The binder covers a surface of the aminomethyltransferase folate-binding domain-containing protein from Hyphomicrobiales where exposed strands present hydrophobic and amide side chains. Beside them lie a helix bearing both nonpolar and acidic residues, several loops and the target's N-terminal segment.

Target sequence: MRDFPLFPRAALTSARATRFGASLILQPLPEGHVLQVFSAKGMADIRSSLFEISDGTTHAVRAASPGQWFVVGDRPLSAQEFLTIESRLEGRAVLVDQSHGRVRIGVSGSGAEALLAKGTAVDVEERSFKAGQTAMTLVGHISVHLTRVAPDGFEILVLRSFAEDLWNDLNRMSVEFN

Starting minibinder, 71 residues: GIITLKDDKGNRVEVQKIKVGDLYLYQILLFMPDDRENPADAWRTRKLEHAKFIVKYYMPGIDVDKVDFNL

The predicted pose of the binder on its target:
Amino acid sequence: MRDFPLFPRAALTSARATRFGASLILQPLPEGHVLQVFSAKGMADIRSSLFEISDGTTHAVRAASPGQWFVVGDRPLSAQEFLTIESRLEGRAVLVDQSHGRVRIGVSGSGAEALLAKGTAVDVEERSFKAGQTAMTLVGHISVHLTRVAPDGFEILVLRSFAEDLWNDLNRMSVEFN
Amino acid sequence: GIITLKDDKGNRVEVQKIKVGDLYLYQILLFMPDDRENPADAWRTRKLEHAKFIVKYYMPGIDVDKVDFNL
């Protein structure tokens, strides 16, 4: 039995890694963990503290809106692991577990920039949007958090209720890359 | 108990204390008007004050200080 009440509907029901030609892969990523962080007013140097509580992957700590961050990883956290992390940040940030409210989607390959450029007003070329950089933006009409995680790789966080629509939109936009 | 709050846009939030193993967490579920049964977003947190922070942040028309969070 799960420790957390099951949601009535899965966020992505039939998504699987899909390759479009040689240049583009769309991939549902593990739910893992998505921790949302609101830094205390006037707090400096929070990024290094967030990295220390992260899983240590290069882009685990991701900027969102001013004073807000995500800490993201592939391995689910137990309730005790979450409480331990939250206690280490007490007084410096509000930390909440958003792992069940956000869906992670990977976009990778030499065509990934071109695909995302079709859907967002953000300039996603590498010179303007380097590895580790993030944006809160729209893809089509759907709000997302976007991170460049590798030279040809991006990760998207999207609300669970919009995840299937976004997945279908990305697949439709990707057909030209076959 | 579950505390249910609604804003003037038809969004609904449910706050409850849930048991996860031997631990208790506050769970916040956000429902949008187009799907009253499936949460659009979800949070878990240790402190009630952090749950109130999330409610205030995402539903700013609610005065969380006037709500009786008897959970």

All structures and effects described here come from computation, and none from experiment.

At the start, the binder's fourth strand pairs its Arg44 backbone with that of target Asp97, while binder Trp43 lies against target Val96 and Gln98. The binder's helix covers target Phe38 and Val94, and binder Val20 and Leu23 meet the target helix around Ala79. Each mutant is compared with the parent sequence, the best design up to that point.

D35S+P39K+W43H is predicted to be deleterious. In the binder's fourth strand, His43 still rests on target Val96 and Gln98 but lacks tryptophan's hydrogen bond to target Gln36. In the preceding loop, Ser35 gains a hydrogen bond to the target's Ser161 backbone, and Lys39 trades proline's packing on target Phe7 for a bond to the target's Ala11 backbone. The binder shifts, and its Asp41 loses target Gln98 and Arg102. The new peripheral contacts apparently cannot repay these central losses, and the parent sequence stays.

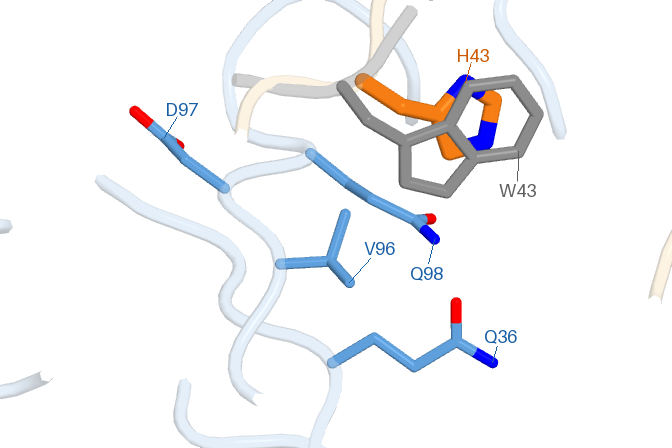
W43H beside target Gln36, Val96, Asp97 and Gln98, with the old side chain gray, the new one orange and target residues blue. Throughout, dashed lines are the polar contacts of just the one model drawn; the text follows the consensus of the predictions, so the two can differ.

G21E+D68E is predicted to be beneficial. Binder Gly21, in a loop, only grazes target Asp3. Glu21 bonds to Asp3 through its backbone, lies against target Ser78 and hydrogen-bonds to the backbone of target Ala79. Acidic side chains suit the exposed amides at the start of a helix, which may outweigh the like charge of Asp3. Binder Leu25 and Leu29 also gain packing on target Phe82 and Leu6, respectively. Binder position 68 makes no lasting contact either way, although the two substitutions are not tested separately. Both carry forward.

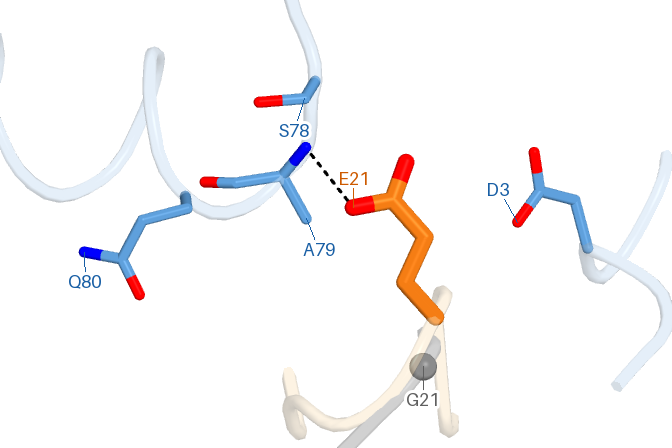
G21E with target Asp3, Ser78, Ala79 and Gln80.

E21K+R46E is predicted to be strongly damaging. The mutant cannot be placed reliably on the target, so its contacts are unknown. In the parent sequence, loop residue Arg46 forms salt bridges with target Glu86 and Glu90, which would probably repel a glutamate. The other charge reversal may disturb the hold on target Ser78 and Ala79. Neither is kept.

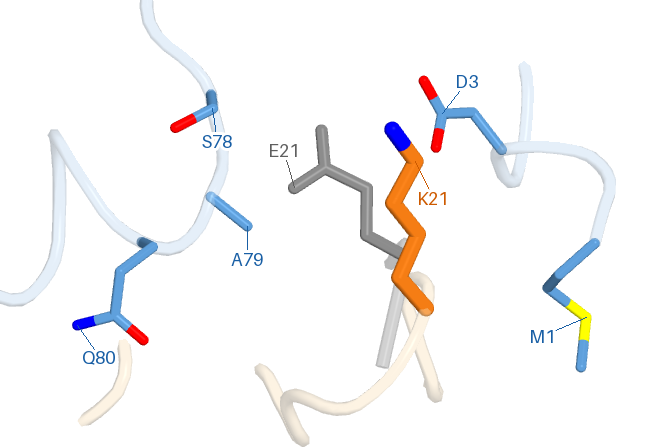
E21K laid onto the parent pose, near target Asp3, Ser78, Ala79 and Gln80.

For E21G+L23G, the predicted effect is severely deleterious, and no dependable binding arrangement emerges. Leu23, in the binder's third strand, normally covers target Ala79, Gln80 and Leu83. Two glycines remove neighboring side chains that face this helix and may also loosen the binder's turn. The parent sequence stands.

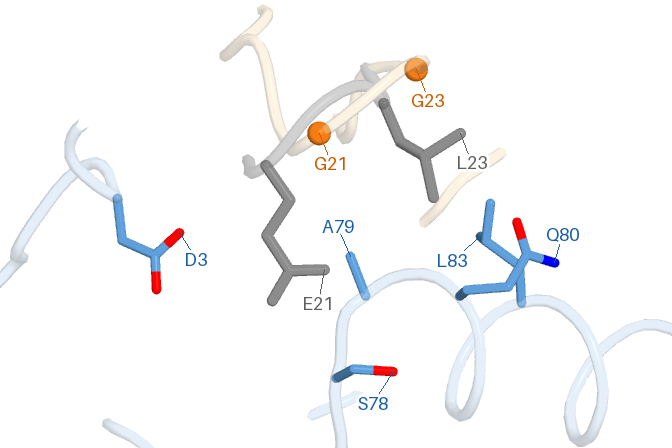
E21G+L23G laid onto the parent pose, with target Asp3, Ser78, Ala79, Gln80 and Leu83.

I18L+R44F+Y57F is predicted to be highly damaging. Binder Arg44 pairs with the target's Asp97 backbone, bonds to its Phe4 backbone and rests on its His100, whereas Phe44 only lies against target Gly101. In the binder helix, Phe57 keeps target Phe38 but has no hydroxyl for target Gln68. Second-strand position 18 merely exchanges a glancing contact with target Phe4 for one with Leu6. Lost hydrogen bonds are a plausible cause, and the mutant is dropped.

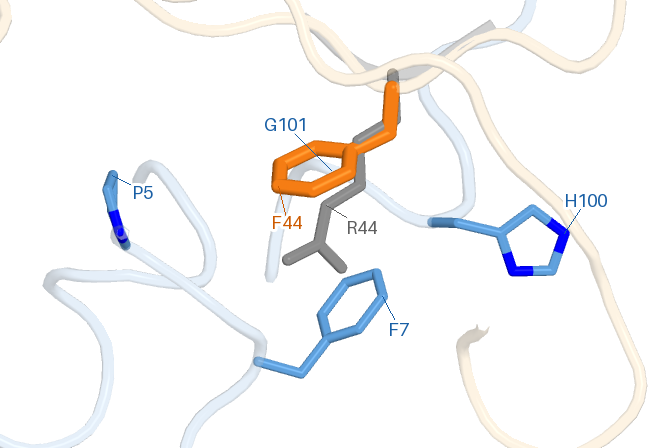
R44F with target Pro5, Phe7, His100 and Gly101, the old binder laid onto the new pose.

The pair L25E+R46K is predicted to be strongly deleterious. Leu25, in the binder's third strand, sits against target Phe82 and Leu83, while Glu25 only skims target Ala79, suggesting that charge suits this nonpolar patch poorly. Binder Lys46 retains target Leu83 but, despite its positive charge, forms neither of arginine's salt bridges. Binder Leu23 also slips off Leu83. The parent sequence is unchanged.

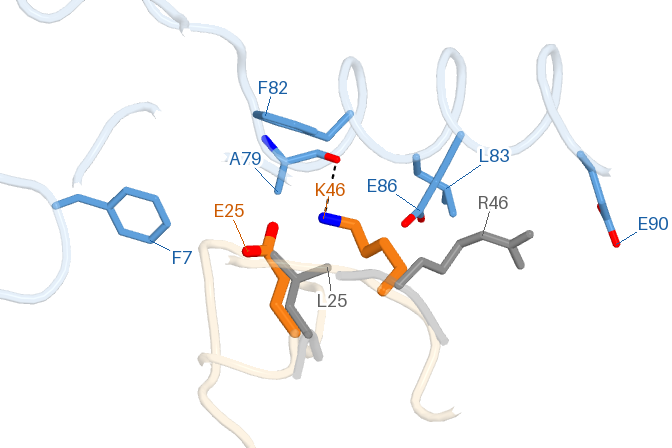
L25E+R46K among target Ala79, Phe82, Leu83, Glu86 and Glu90.

E21H+I54T is predicted to be very damaging, leaving no trustworthy model of the complex. Ile54, in the binder helix, ordinarily fits against target Phe38 and Val96, a hydrophobic surface that the smaller, polar threonine would probably cover less well. Histidine simultaneously replaces the glutamate next to target Ala79, so the blame cannot be divided. Both are discarded.

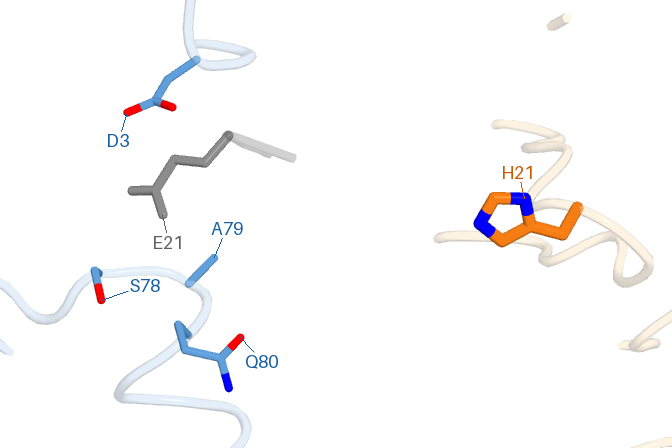
E21H laid onto the parent pose, beside target Asp3, Ser78, Ala79 and Gln80.

With V20L+L25K, the change is predicted to be highly deleterious. Second-strand Val20 of the binder touches target Ala79, and binder Leu25 touches target Phe82 and Leu83, but neither replacement holds a contact. Binder Arg46 also loses its salt bridge to target Glu90. Added bulk and charge may unsettle the fit along the target helix, and the parent sequence remains.

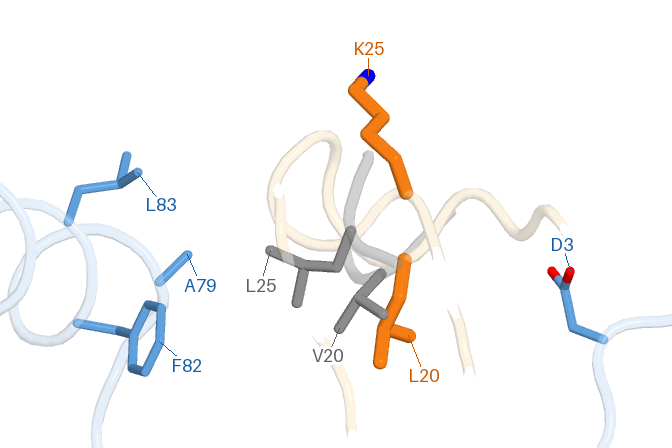
V20L+L25K with target Asp3, Ala79, Phe82 and Leu83.

L23Y+A40Q is predicted to be severely damaging. Binder Tyr23 keeps target Ala79 and Gln80 but misses Leu83, and binder Glu21 loses its bond to the Ala79 backbone. In the fourth strand, Gln40 leans on target Leu159, where alanine only brushes the surface. The larger side chains may fit these sites poorly, and neither is retained.

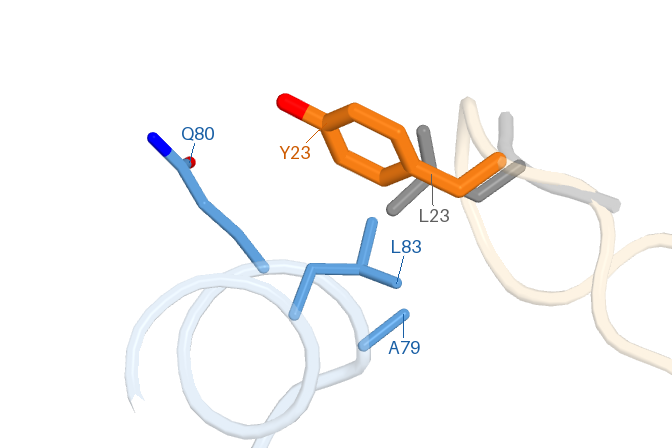
L23Y against target Ala79, Gln80 and Leu83.

R46T+Y57K is predicted to be advantageous. Binder Thr46 gives up arginine's salt bridges, but nestles against target Phe82, Leu83 and Glu86, bonding to Glu86 through both backbone and side chain. Its binder neighbors Thr45 and Lys47 also gain contacts with Glu86, so the shorter residue may let the loop settle closer. Binder Lys57 still rests on target Phe38 but loses the bond to target Gln68. The gains appear to outweigh this and a few losses elsewhere, and the mutant becomes the parent sequence.

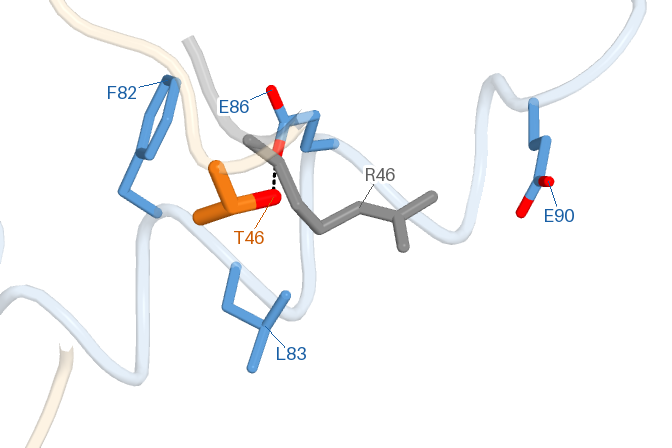
R46T with target Phe82, Leu83, Glu86 and Glu90.

K17L+R36Y is predicted to be neutral. Leu17, in the binder's second strand, just grazes target Met1, where lysine has no stable contact. Binder loop position 36 engages the target with neither side chain. Both sites seem peripheral, and the substitutions are not adopted.

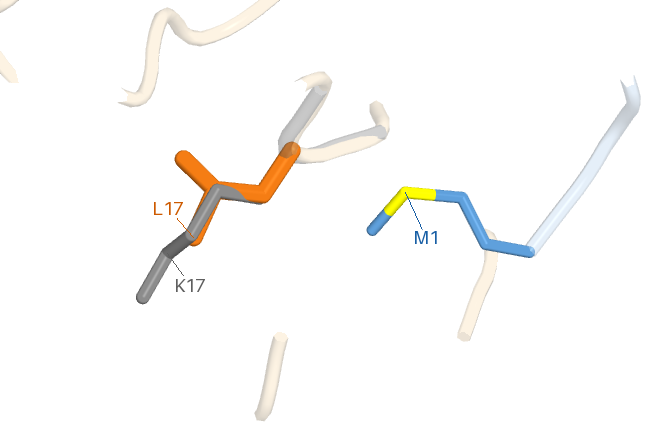
K17L near target Met1.

Together, M32Y+D41T+K57Y are predicted to be beneficial. Binder loop residue Tyr32 reaches target Phe162, which methionine does not hold. In the fourth strand, Thr41 gives up aspartate's salt bridge to target Arg102, keeps target Gln98 and Leu159, and adds packing and a hydrogen bond at the backbone of target Gly101. Neighboring binder Ala40 now forms backbone bonds with target Arg160 and Ser161, and binder Tyr57 restores the bond to target Gln68. Any of these may contribute, and all three substitutions carry forward.

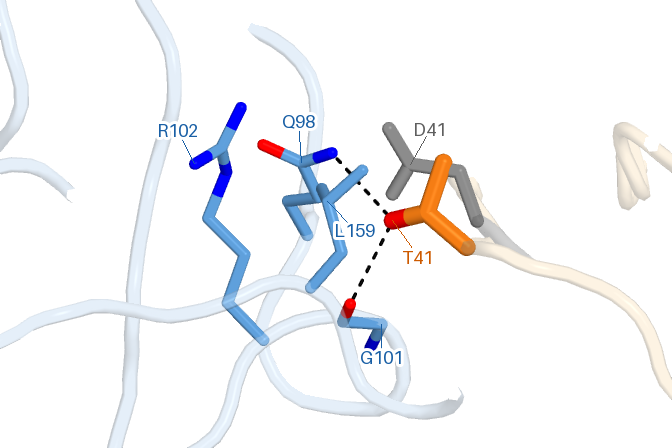
D41T among target Gln98, Gly101, Arg102 and Leu159.

Q16T+E21G+F53E is predicted to be strongly deleterious, and the binder finds no convincing placement. Phe53, in the binder helix, normally covers target Phe38 and Val94, where burying a glutamate would probably be costly. Gly21 removes the side chain beside target Ser78 and Ala79, while second-strand Gln16 has no regular contact to lose. The parent sequence holds.

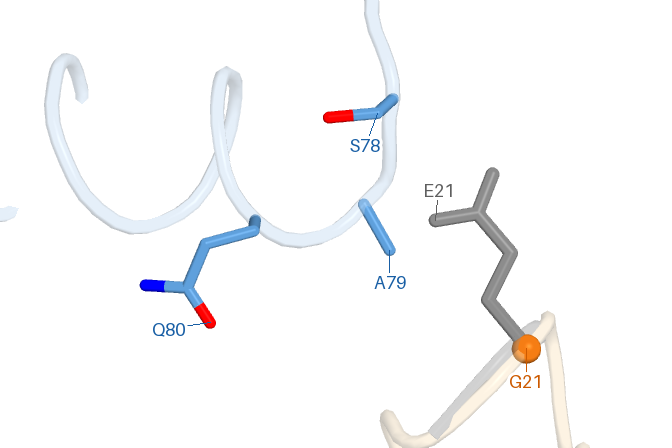
E21G laid onto the parent pose, with target Ser78, Ala79 and Gln80.

K17M+A42K is predicted to be tolerated, with no clear change. Binder position 17 stays off the target. In the fourth strand, Lys42 lies against target His100, whereas alanine meets target Leu6, and binder Pro39 loses target Phe7. The exchange seems roughly even and is not carried forward.

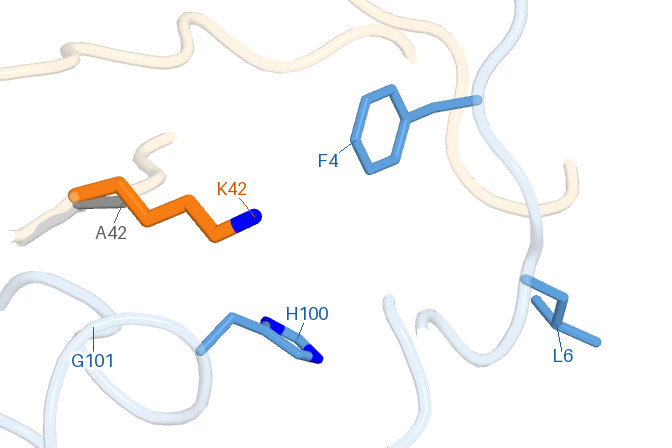
A42K with target Phe4, Leu6, His100 and Gly101.

The effect of L25V+Q27H is predicted to be neutral. In this parent sequence, binder Leu25 only brushes target Ala79 and Phe82, so little may be lost when the smaller, still nonpolar valine makes no contact. Along the same strand, His27 swaps glutamine's packing on target Leu6 for a faint touch on target Phe7. The parent sequence is kept.

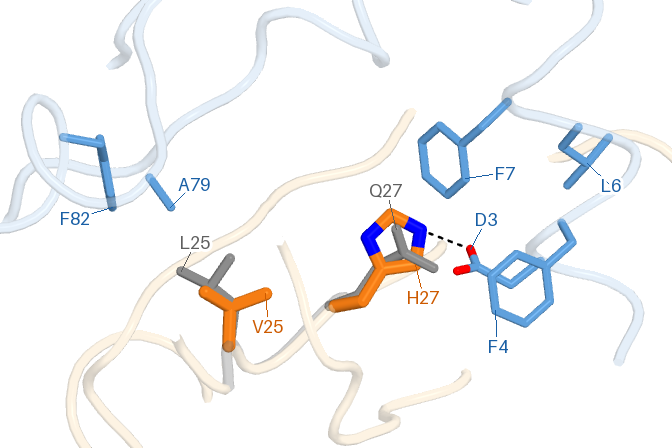
L25V+Q27H near target Leu6, Phe7, Ala79 and Phe82.

The best design overall carries G21E+M32Y+D41T+R46T+D68E, with its original Tyr57 restored. It is predicted to be far better than the start, and its interface is modelled with confidence.

Final sequence: GIITLKDDKGNRVEVQKIKVEDLYLYQILLFYPDDRENPATAWRTTKLEHAKFIVKYYMPGIDVDKVEFNL

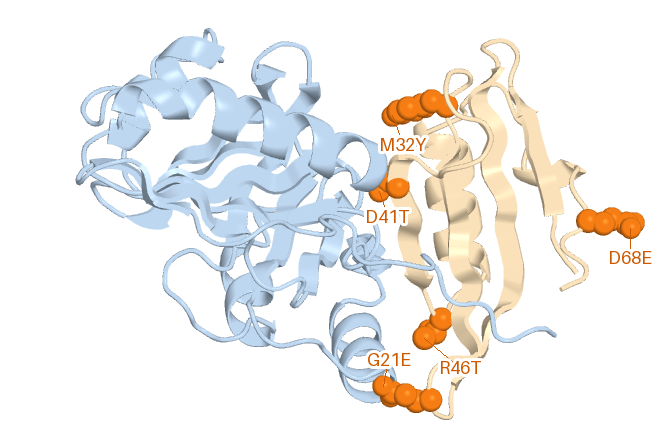
The whole final complex, with the target pale blue, the binder pale orange and side chains that differ from the start as orange spheres.

The predictions favor a binder whose fourth strand makes backbone bonds to the target at positions 40 and 44, with Trp43 supplying both packing and a hydrogen bond to target Gln36. In the binder helix, they favor hydrophobic Phe53 and Ile54 over target Phe38, Val94 and Val96, with Tyr57 and Tyr58 bonding to target Gln68 and Gln36. Against the target helix, the preferred binder residues are Glu21 and aliphatic Val20 and Leu23. Small, hydrogen-bonding threonines at 41 and 46 and an aromatic residue at 32 appear in improved designs, though each arrives with other substitutions, and the salt bridges at 41 and 46 are dispensable in those designs.

On the evidence of combined substitutions, the predictions disfavor charge at binder position 25, polar residues at 53 or 54, glycine or tyrosine at 23, glutamate at 46 facing the target's acidic pair, and the tested replacements of Glu21, Trp43 and Arg44.